Side-chain replacements in a nanobody against ferredoxin

The target was ferredoxin, a small iron-sulfur protein that carries electrons. Its site was a largely nonpolar patch of helix and adjoining loop, with acidic residues at the edges.

Target sequence: MGKYKLEHDRPNCIGCGACAAVCPEFWEMVEDGKSDIKGAPTRSDHWQEAEFDEKDFEGNKEAADACPVNVIHITNKETGEKVI

Starting nanobody (VHH), 125 residues: QVQLQESGGGLVQAGGSLRLSCAASGRTSSILAMGWFRQAPGKEREFVAAIILLAGVTKYVDSVKGRFTISRDNSKNTVYLEMNSLKPEDTAVYYCGALLEYRERITRREAYDYWGQGTQVTVSS

Folding the sequences together gives this model.
């Protein structure tokens, strides 16, 4: 029941490692050279999805901002606002 | 298996500039990120800047944003710290660190597996 939706357009991830470097609590690098949201289910379009609460907003926003190909997205579930 | 050597420290007046270098040798292909930390007398080693070598993504402590720039050469074996608008509070021994796995936030000294011996930066008023 997190306030925010975290999405990862994994097919377009280039494996730079920035998300894991700034937010290792949520992000890890895996054997195919891309990153995963830890423990997140994979959708049929191969995106990953998770939820998080306000205490983890800064870390995940930082991960999204650091991504050079902009494949990490955050939506505020209460307002519907696409934060990034 | 990784050795780091800093250079470029010295004495400079407030408002001046210095450029530090950190050269990595050994198993350099295993290095994922490099960073600069500093330690003033009687204080703990604190984060200054880091660069993720593959993508060139950088991170800075707030107190140096806009004044310091971290960069890397084409080989990704050497990183630089350009320090501008230096202040007396920047006085410290500057250490270069290298990390091989993303297990901890790169702003934490515990994330780094190898360290150089440090280079002294002294900013006089």
């Amino acid at each position: 029941m997190g306030k925010y939706k975290l999405e990862h357009d994994r097919p377009n991830c280039i494996g730079c490692g920035a998300c894991a470097a700034v937010c290792p609590e949520f992000w890890e690098m895996v054997e195919d050279g891309k990153s995963d949201i830890k423990g997140a289910p994979t959708r049929s379009d191969h995106w990953q999805e998770a939820e998080f609460d306000e205490k983890d907003f800064e870390g995940n926003k930082e991960a999204a901002d650091a991504c050079p190909v902009n494949v990490i997205h955050i939506t505020n579930k209460e307002t519907g606002e696409k934060v990034i | 298996q990784v050795q780091l050597q800093e250079s470029g420290g010295g004495l400079v007046q407030a408002g001046g500039s210095l450029r530090l270098s950190c050269a990595a040798s050994g198993r350099t292909s295993s290095i994922l990120a490099m960073g600069w930390f500093r330690q003033a007398p009687g204080k703990e080693r604190e984060f200054v800047a880091a660069i993720i070598l593959l993508a060139g993504v950088t991170k800075y402590v707030d107190s140096v944003k806009g004044r310091f720039t971290i960069s890397r050469d084409n080989s990704k074996n050497t990183v630089y710290l350009e320090m501008n608008s230096l202040k007396p509070e920047d006085t410290a021994v500057y250490y270069c660190g290298a990390l091989l796995e993303y297990r901890e936030r790169i702003t934490r000294r515990e994330a780094y597996d190898y360290w150089g011996q440090g280079t002294q930066v002294t900013v006089s008023s």

Both chains are numbered sequentially, without an antibody numbering scheme. All structures and outcomes here were computed, and none was confirmed by experiment.

In the starting model, the binder's CDR2 placed Ile52 and Val57 against target Ala18, Ala55 against Cys16, and Lys59 in a salt bridge with Glu62. From CDR3, Tyr102 covered target Gly17, Ala20 and Ala21, while Ile106 shared a backbone hydrogen bond with Ala21. Binder Arg105 lay along Val22 and Pro24, hydrogen-bonded to the Val22 backbone and paired with Glu25. Each round's replacements were made in the binder and compared with the baseline, the best design up to then.

1. The first change was Ile52Leu/Tyr102Val/Arg105Met, and the predicted outcome was a steep decline in binding. The variant could not be placed reliably on the target. Valine offered much less surface than tyrosine to target Gly17, Ala20 and Ala21, methionine lacked arginine's charge, and leucine altered the shape facing Ala18. Any of these could have contributed.

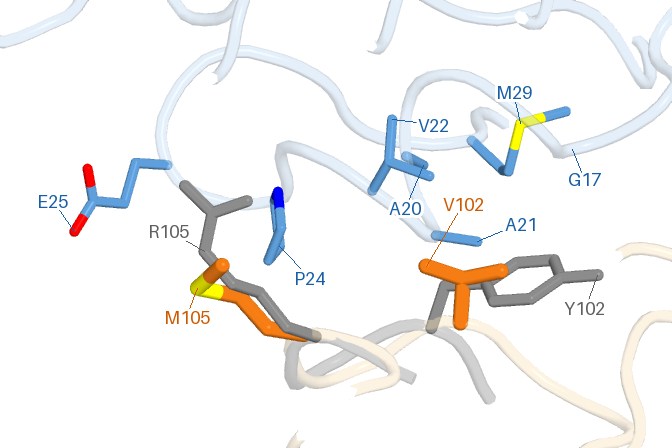
Tyr102Val and Arg105Met near target Gly17, Ala20, Ala21, Val22, Pro24 and Glu25, with old side chains gray, new ones orange and target residues blue. Throughout, dashed lines are the polar contacts of just the one model drawn; the discussion ignores those that don't recur across predictions.

2. When it came to Tyr102Phe, predicted binding stayed about where it was. The ring still covered target Gly17, Ala20 and Ala21, and binder Leu54 picked up a contact with Cys16. The hydroxyl therefore seemed dispensable, but the baseline kept its tyrosine.

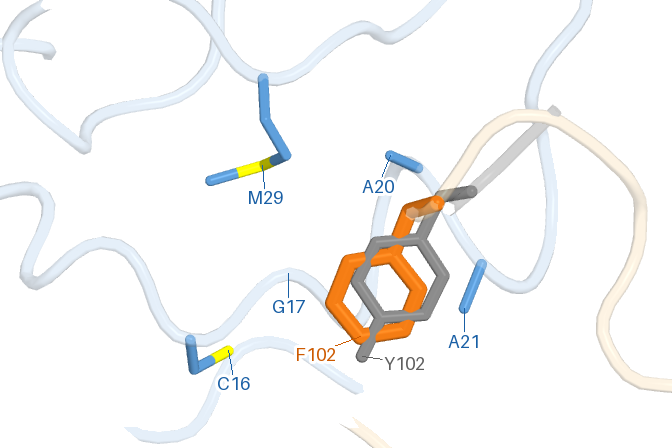
Tyr102Phe beside target Gly17, Ala20, Ala21 and Met29.

3. For Lys59Phe, the computed effect on binding was favorable. The salt bridge to target Glu62 gave way to a ring resting against Val22 and Ala66. An exposed ion pair often yields little because water competes for both partners, so covering these nonpolar side chains was probably the better bargain. This became the baseline, in which binder Val57 now met target Pro68 and Tyr102 also reached Met29.

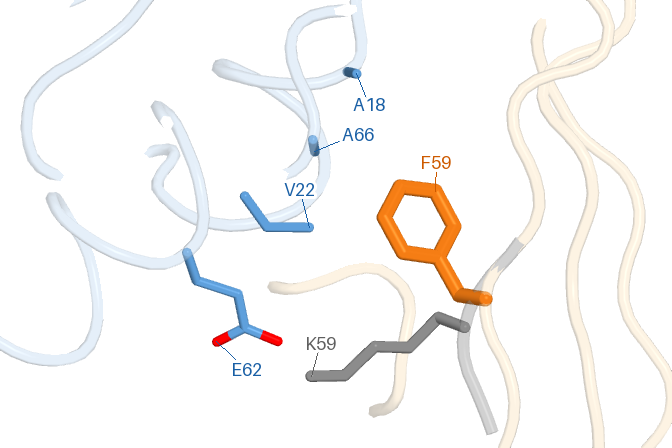
Lys59Phe with target Ala18, Val22, Glu62 and Ala66.

4. In the Leu54His/Phe59Ile/Arg103Phe variant, the modelled interaction was roughly preserved. Where Leu54 had only grazed target Gly15, histidine hydrogen-bonded to its backbone and leaned on Cys16. Ile59 held Val22 but lost Ala66, and Phe103 brushed Pro24 as lightly as arginine had. Elsewhere, binder Val57 gained Cys16, and Ile106 took up a Val22 contact that Arg105 lost. Gains and losses may have cancelled, and the baseline stood.

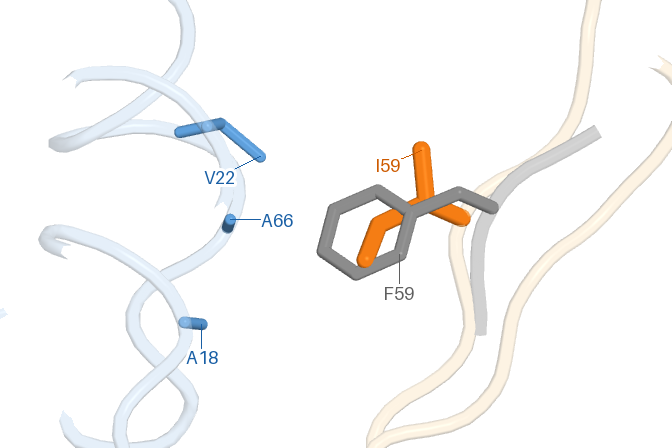
Phe59Ile with target Ala18, Val22 and Ala66.

5. The binder next received Ile52Ala/Tyr102His/Glu104Asn, and predicted binding fell sharply. No dependable bound arrangement emerged. Alanine removed most of the side chain that had met target Ala18, and histidine brought a smaller, more polar ring to the surface around Ala20 and Ala21. Glu104 had only skimmed Ala21 and Pro24, making it a less likely cause, though the effects could not be separated.

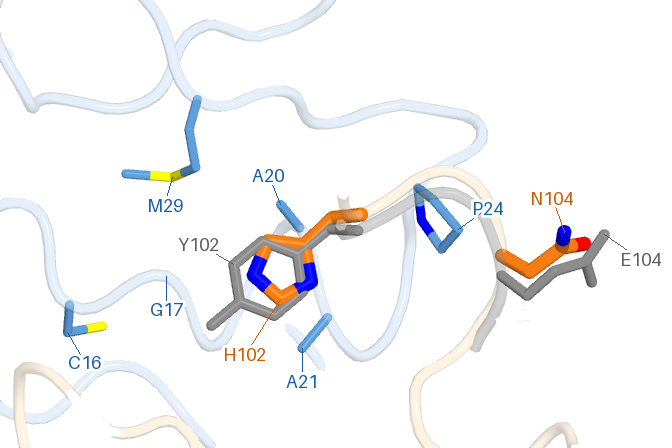
Tyr102His and Glu104Asn near target Gly17, Ala20, Ala21 and Pro24.

6. With Val57Ile/Tyr102Met/Ile106Met, binding was expected to be far worse. Again the model settled on no convincing complex. The replacements added bulk beside target Pro68 and put flexible chains in place of the ring over Gly17 and Ala20 and the branched residue on Ala21. All were hydrophobic, which suggested that nonpolar character was insufficient without a suitable shape.

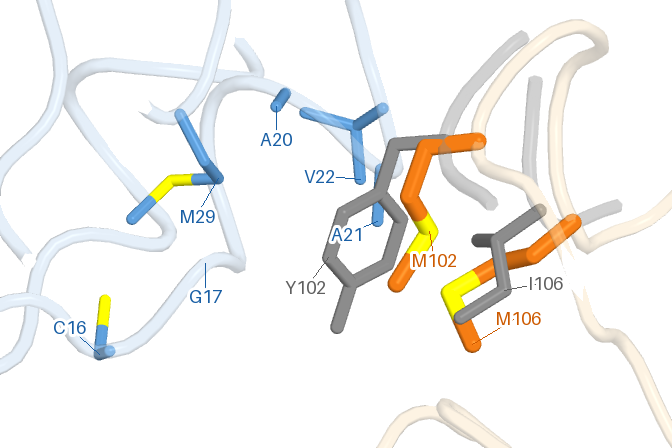
Tyr102Met and Ile106Met near target Gly17, Ala20, Ala21 and Val22.

7. The calculated effect of Phe59Met/Glu104Trp/Ile106Val on binding was unfavorable. Met59 retained target Val22 but not Ala66. Trp104, for all its size, stayed at the fringe of Ala21 and Pro24. Val106 kept both the backbone bond and the nonpolar contact with Ala21, which binder Ile52 now also touched. Losing Ala66 was a plausible cost, although round 4 had absorbed that loss alongside other changes.

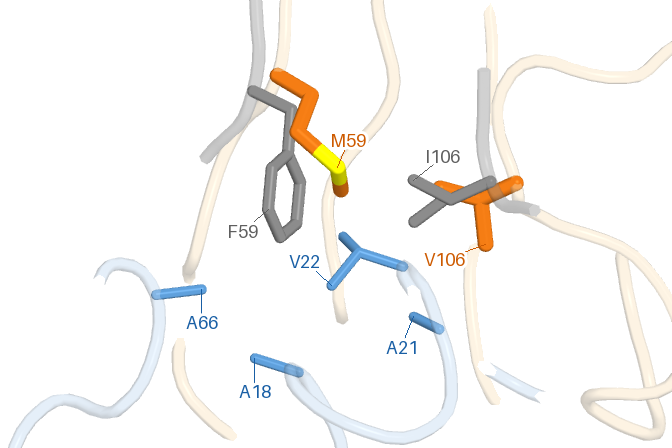
Phe59Met and Ile106Val with target Ala18, Ala21, Val22 and Ala66.

8. In the Val57Thr variant, the predicted interaction was weakened. Threonine is nearly valine's shape, with a hydroxyl in place of a methyl, yet it left target Pro68 and only grazed Ala18. Binder Phe59 also came off Ala66, while Ile52 gained Gly17. A polar group apparently suited the proline ring poorly, and the disturbance seemed to spread along CDR2.

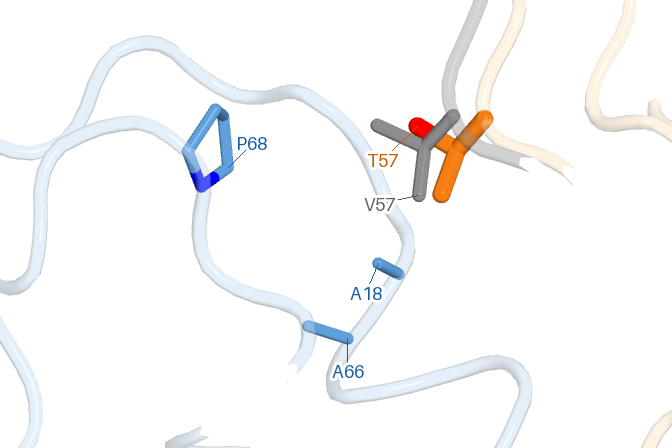
Val57Thr with target Ala18, Ala66 and Pro68.

9. Arg103Lys followed, with essentially no change in computed binding. Both side chains carried a positive charge, and neither did more than brush target Pro24, as would be expected of a peripheral position. The baseline retained arginine.

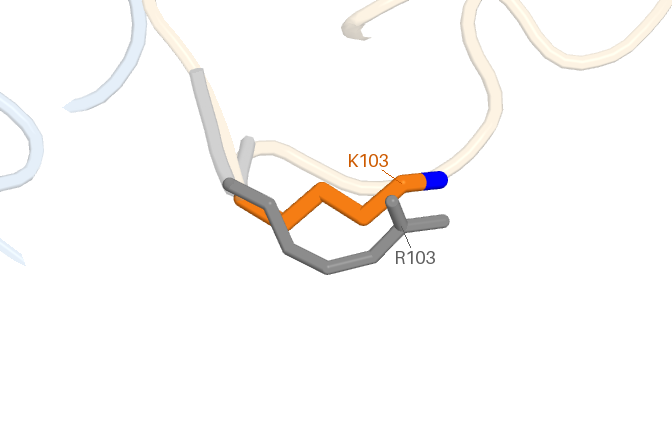
Arg103Lys, with no target residue close enough to be drawn.

10. As for Tyr102Leu, modelled binding got worse. Leucine still met target Gly17, Ala20 and Ala21 but lost Met29, and binder Phe59 slipped off Ala66. Glycine and alanine make a shallow surface, which a flat ring probably covers more closely than a branched aliphatic chain can.

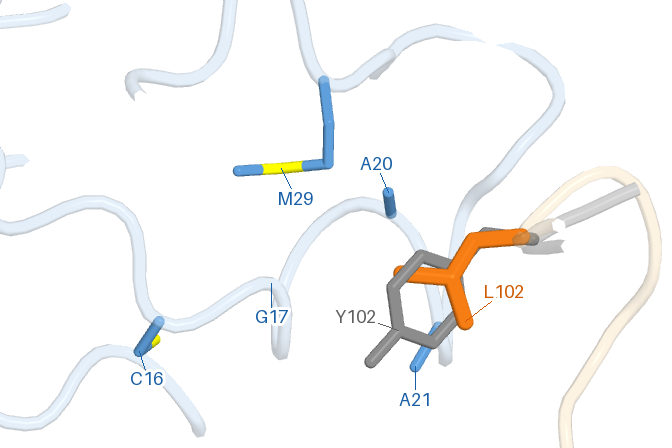
Tyr102Leu beside target Gly17, Ala20, Ala21 and Met29.

11. For Tyr102Asn, the predicted effect was strongly unfavorable. Asparagine stayed against target Ala20 and Ala21 but lost Gly17 and Met29, and a new contact between binder Leu54 and Cys16 did not compensate. Being both small and polar, the amide presumably covered less surface and shed water for little return, which would explain a larger drop than with leucine.

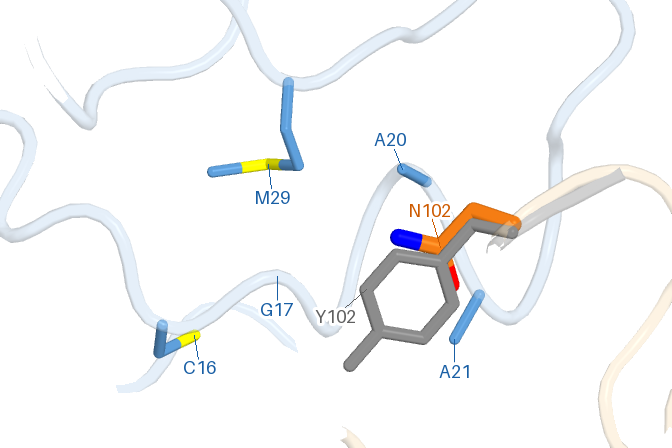
Tyr102Asn beside target Gly17, Ala20, Ala21 and Met29.

12. In the Ile106Tyr variant, the computed interaction was strengthened. Tyrosine preserved the backbone bond and the contact with target Ala21, extended onto Val22 and hydrogen-bonded to Glu62, while binder Arg105 gave up its nonpolar contact with Val22. A ring with a polar tip appeared well suited to this boundary between hydrophobic helix and acidic edge. Tyr106 joined Phe59 in the new baseline.

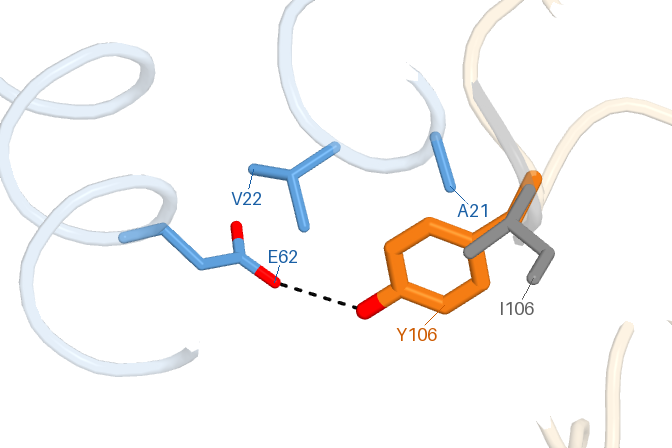
Ile106Tyr with target Ala21, Val22 and Glu62.

13. The next change was Leu99Ile/Glu101Ser/Tyr102Phe, and the predicted outcome was an improvement. Positions 99 and 101 made no lasting contact with the target before or after, and Phe102 kept Gly17, Ala20 and Ala21 while losing Met29. These contacts did not explain the gain, and Tyr102Phe alone had been neutral in an earlier background. A better-seated CDR3, or less negative charge near an acidic target, might have helped. The replacements were carried forward together.

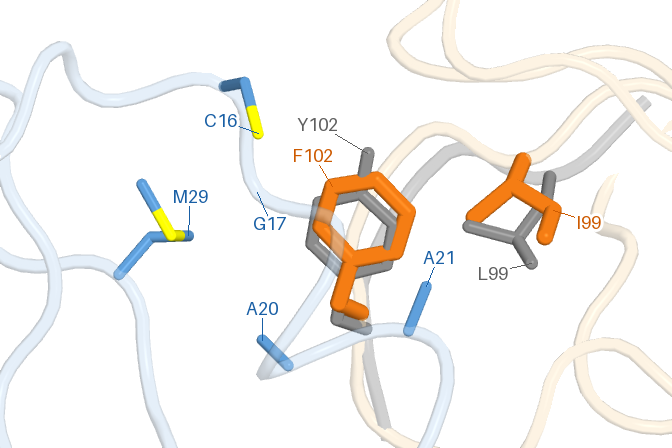
Tyr102Phe and Leu99Ile, shown with target Gly17, Ala20, Ala21 and Met29.

14. When it came to Arg105Glu, predicted binding became much worse. In this baseline the arginine hydrogen-bonded to the backbone of target Val22, lay against Pro24 and formed its salt bridge with Glu62. With glutamate, no credible complex was found. A carboxylate could not donate that hydrogen bond and would likely be repelled by the target's Glu25 and Glu62.

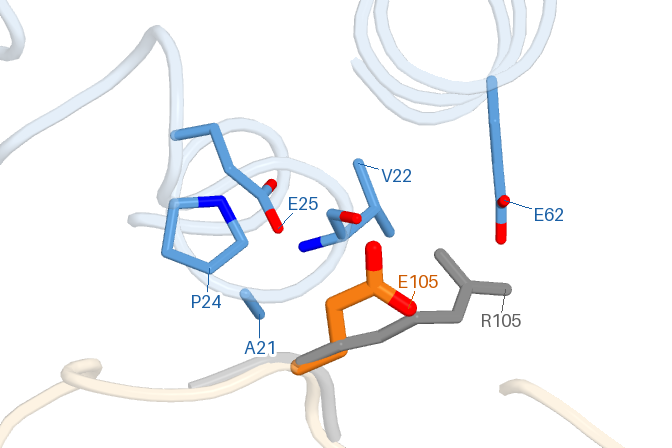
Arg105Glu laid onto the baseline's pose, with target Val22, Pro24, Glu25 and Glu62.

15. The modelled effect of Val57Gly on binding was heavily unfavorable. Without a side chain, the position lost target Pro68 and made no other stable contact. Glycine may also have loosened CDR2. Together with the threonine result, this argued for a compact nonpolar group here.

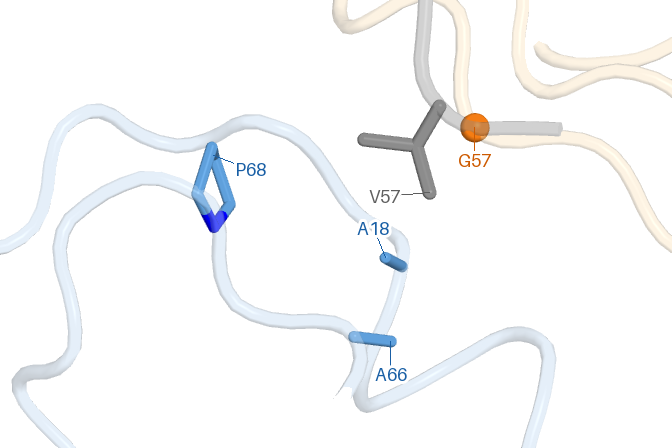
Val57Gly with target Ala18, Ala66 and Pro68.

16. In the Phe102Trp variant, the interaction was predicted to weaken. Tryptophan retained target Gly17, Ala20 and Ala21 and even reached Met29, so lost contacts could not account for the decline. The larger indole may have fitted less comfortably, and touching Met29 evidently did not ensure a benefit.

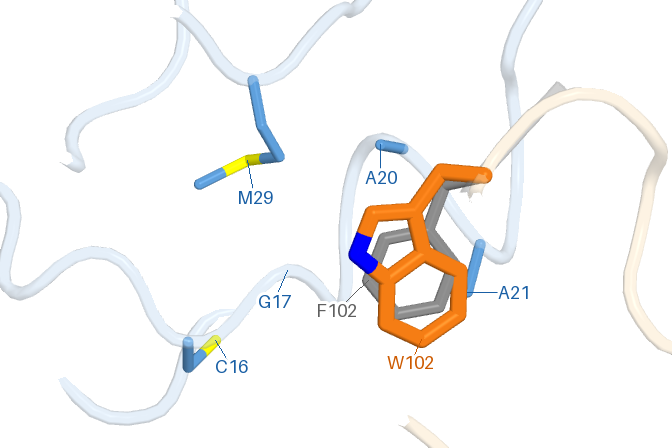
Phe102Trp beside target Gly17, Ala20, Ala21 and Met29.

17. The binder then received Arg105Ile, and computed binding declined steeply. Isoleucine lay against target Val22 and Pro24 but formed neither the backbone hydrogen bond nor the salt bridge, and binder Tyr106 lost its own bond to Glu62. Since an uncharged replacement was also so costly, repulsion was unlikely to be the whole explanation for round 14. Arginine's polar contacts seemed important in themselves.

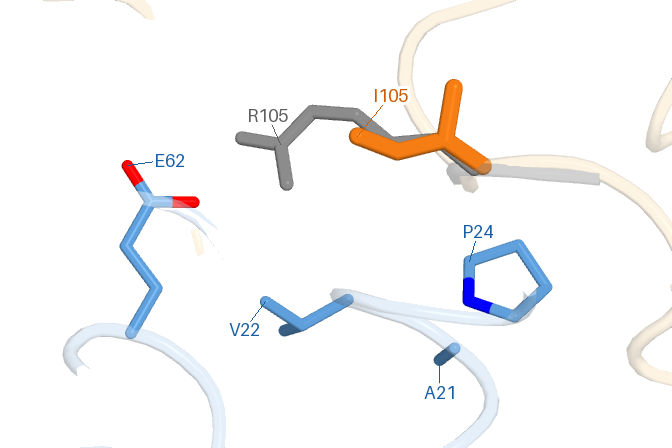
Arg105Ile with target Ala21, Val22, Pro24 and Glu62.

The best design overall came from round 13 and carried Lys59Phe/Leu99Ile/Glu101Ser/Tyr102Phe/Ile106Tyr. Its interface was modelled with confidence, and its predicted binding was far better than that of the starting nanobody.

Final sequence: QVQLQESGGGLVQAGGSLRLSCAASGRTSSILAMGWFRQAPGKEREFVAAIILLAGVTFYVDSVKGRFTISRDNSKNTVYLEMNSLKPEDTAVYYCGAILSFRERYTRREAYDYWGQGTQVTVSS

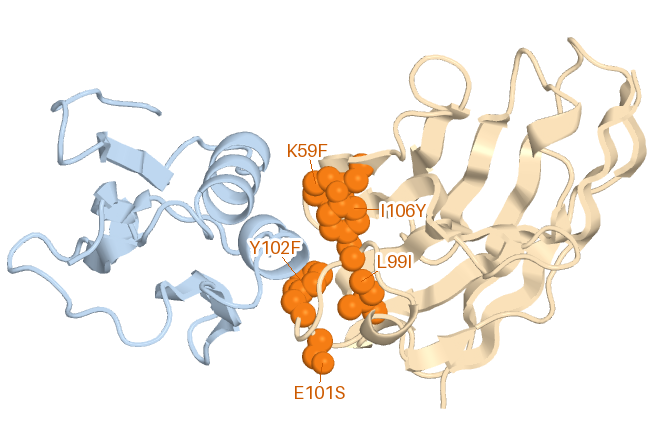
The whole final complex, with the target pale blue, the binder pale orange and the side chains that differ from the start as orange spheres.

For this target, the predictions favored close nonpolar cover of the helical patch, with polar anchors at its edge. In CDR3, they favored phenylalanine or tyrosine at binder position 102, over target Gly17, Ala20 and Ala21. Arginine was preferred at 105, bonding to the Val22 backbone and Glu62, and tyrosine at 106, linking Ala21, Val22 and Glu62. In CDR2, they favored phenylalanine at 59 against target Val22 and Ala66, and valine at 57 against Pro68. Binder Ile52 and Ala55 completed the interface at Ala18 and Cys16, though neither was tested alone, and position 103 appeared tolerant. The choices that the predictions argued against were a small polar, aliphatic or oversized side chain at 102, an acidic or purely hydrophobic one at 105, and a polar or absent one at 57.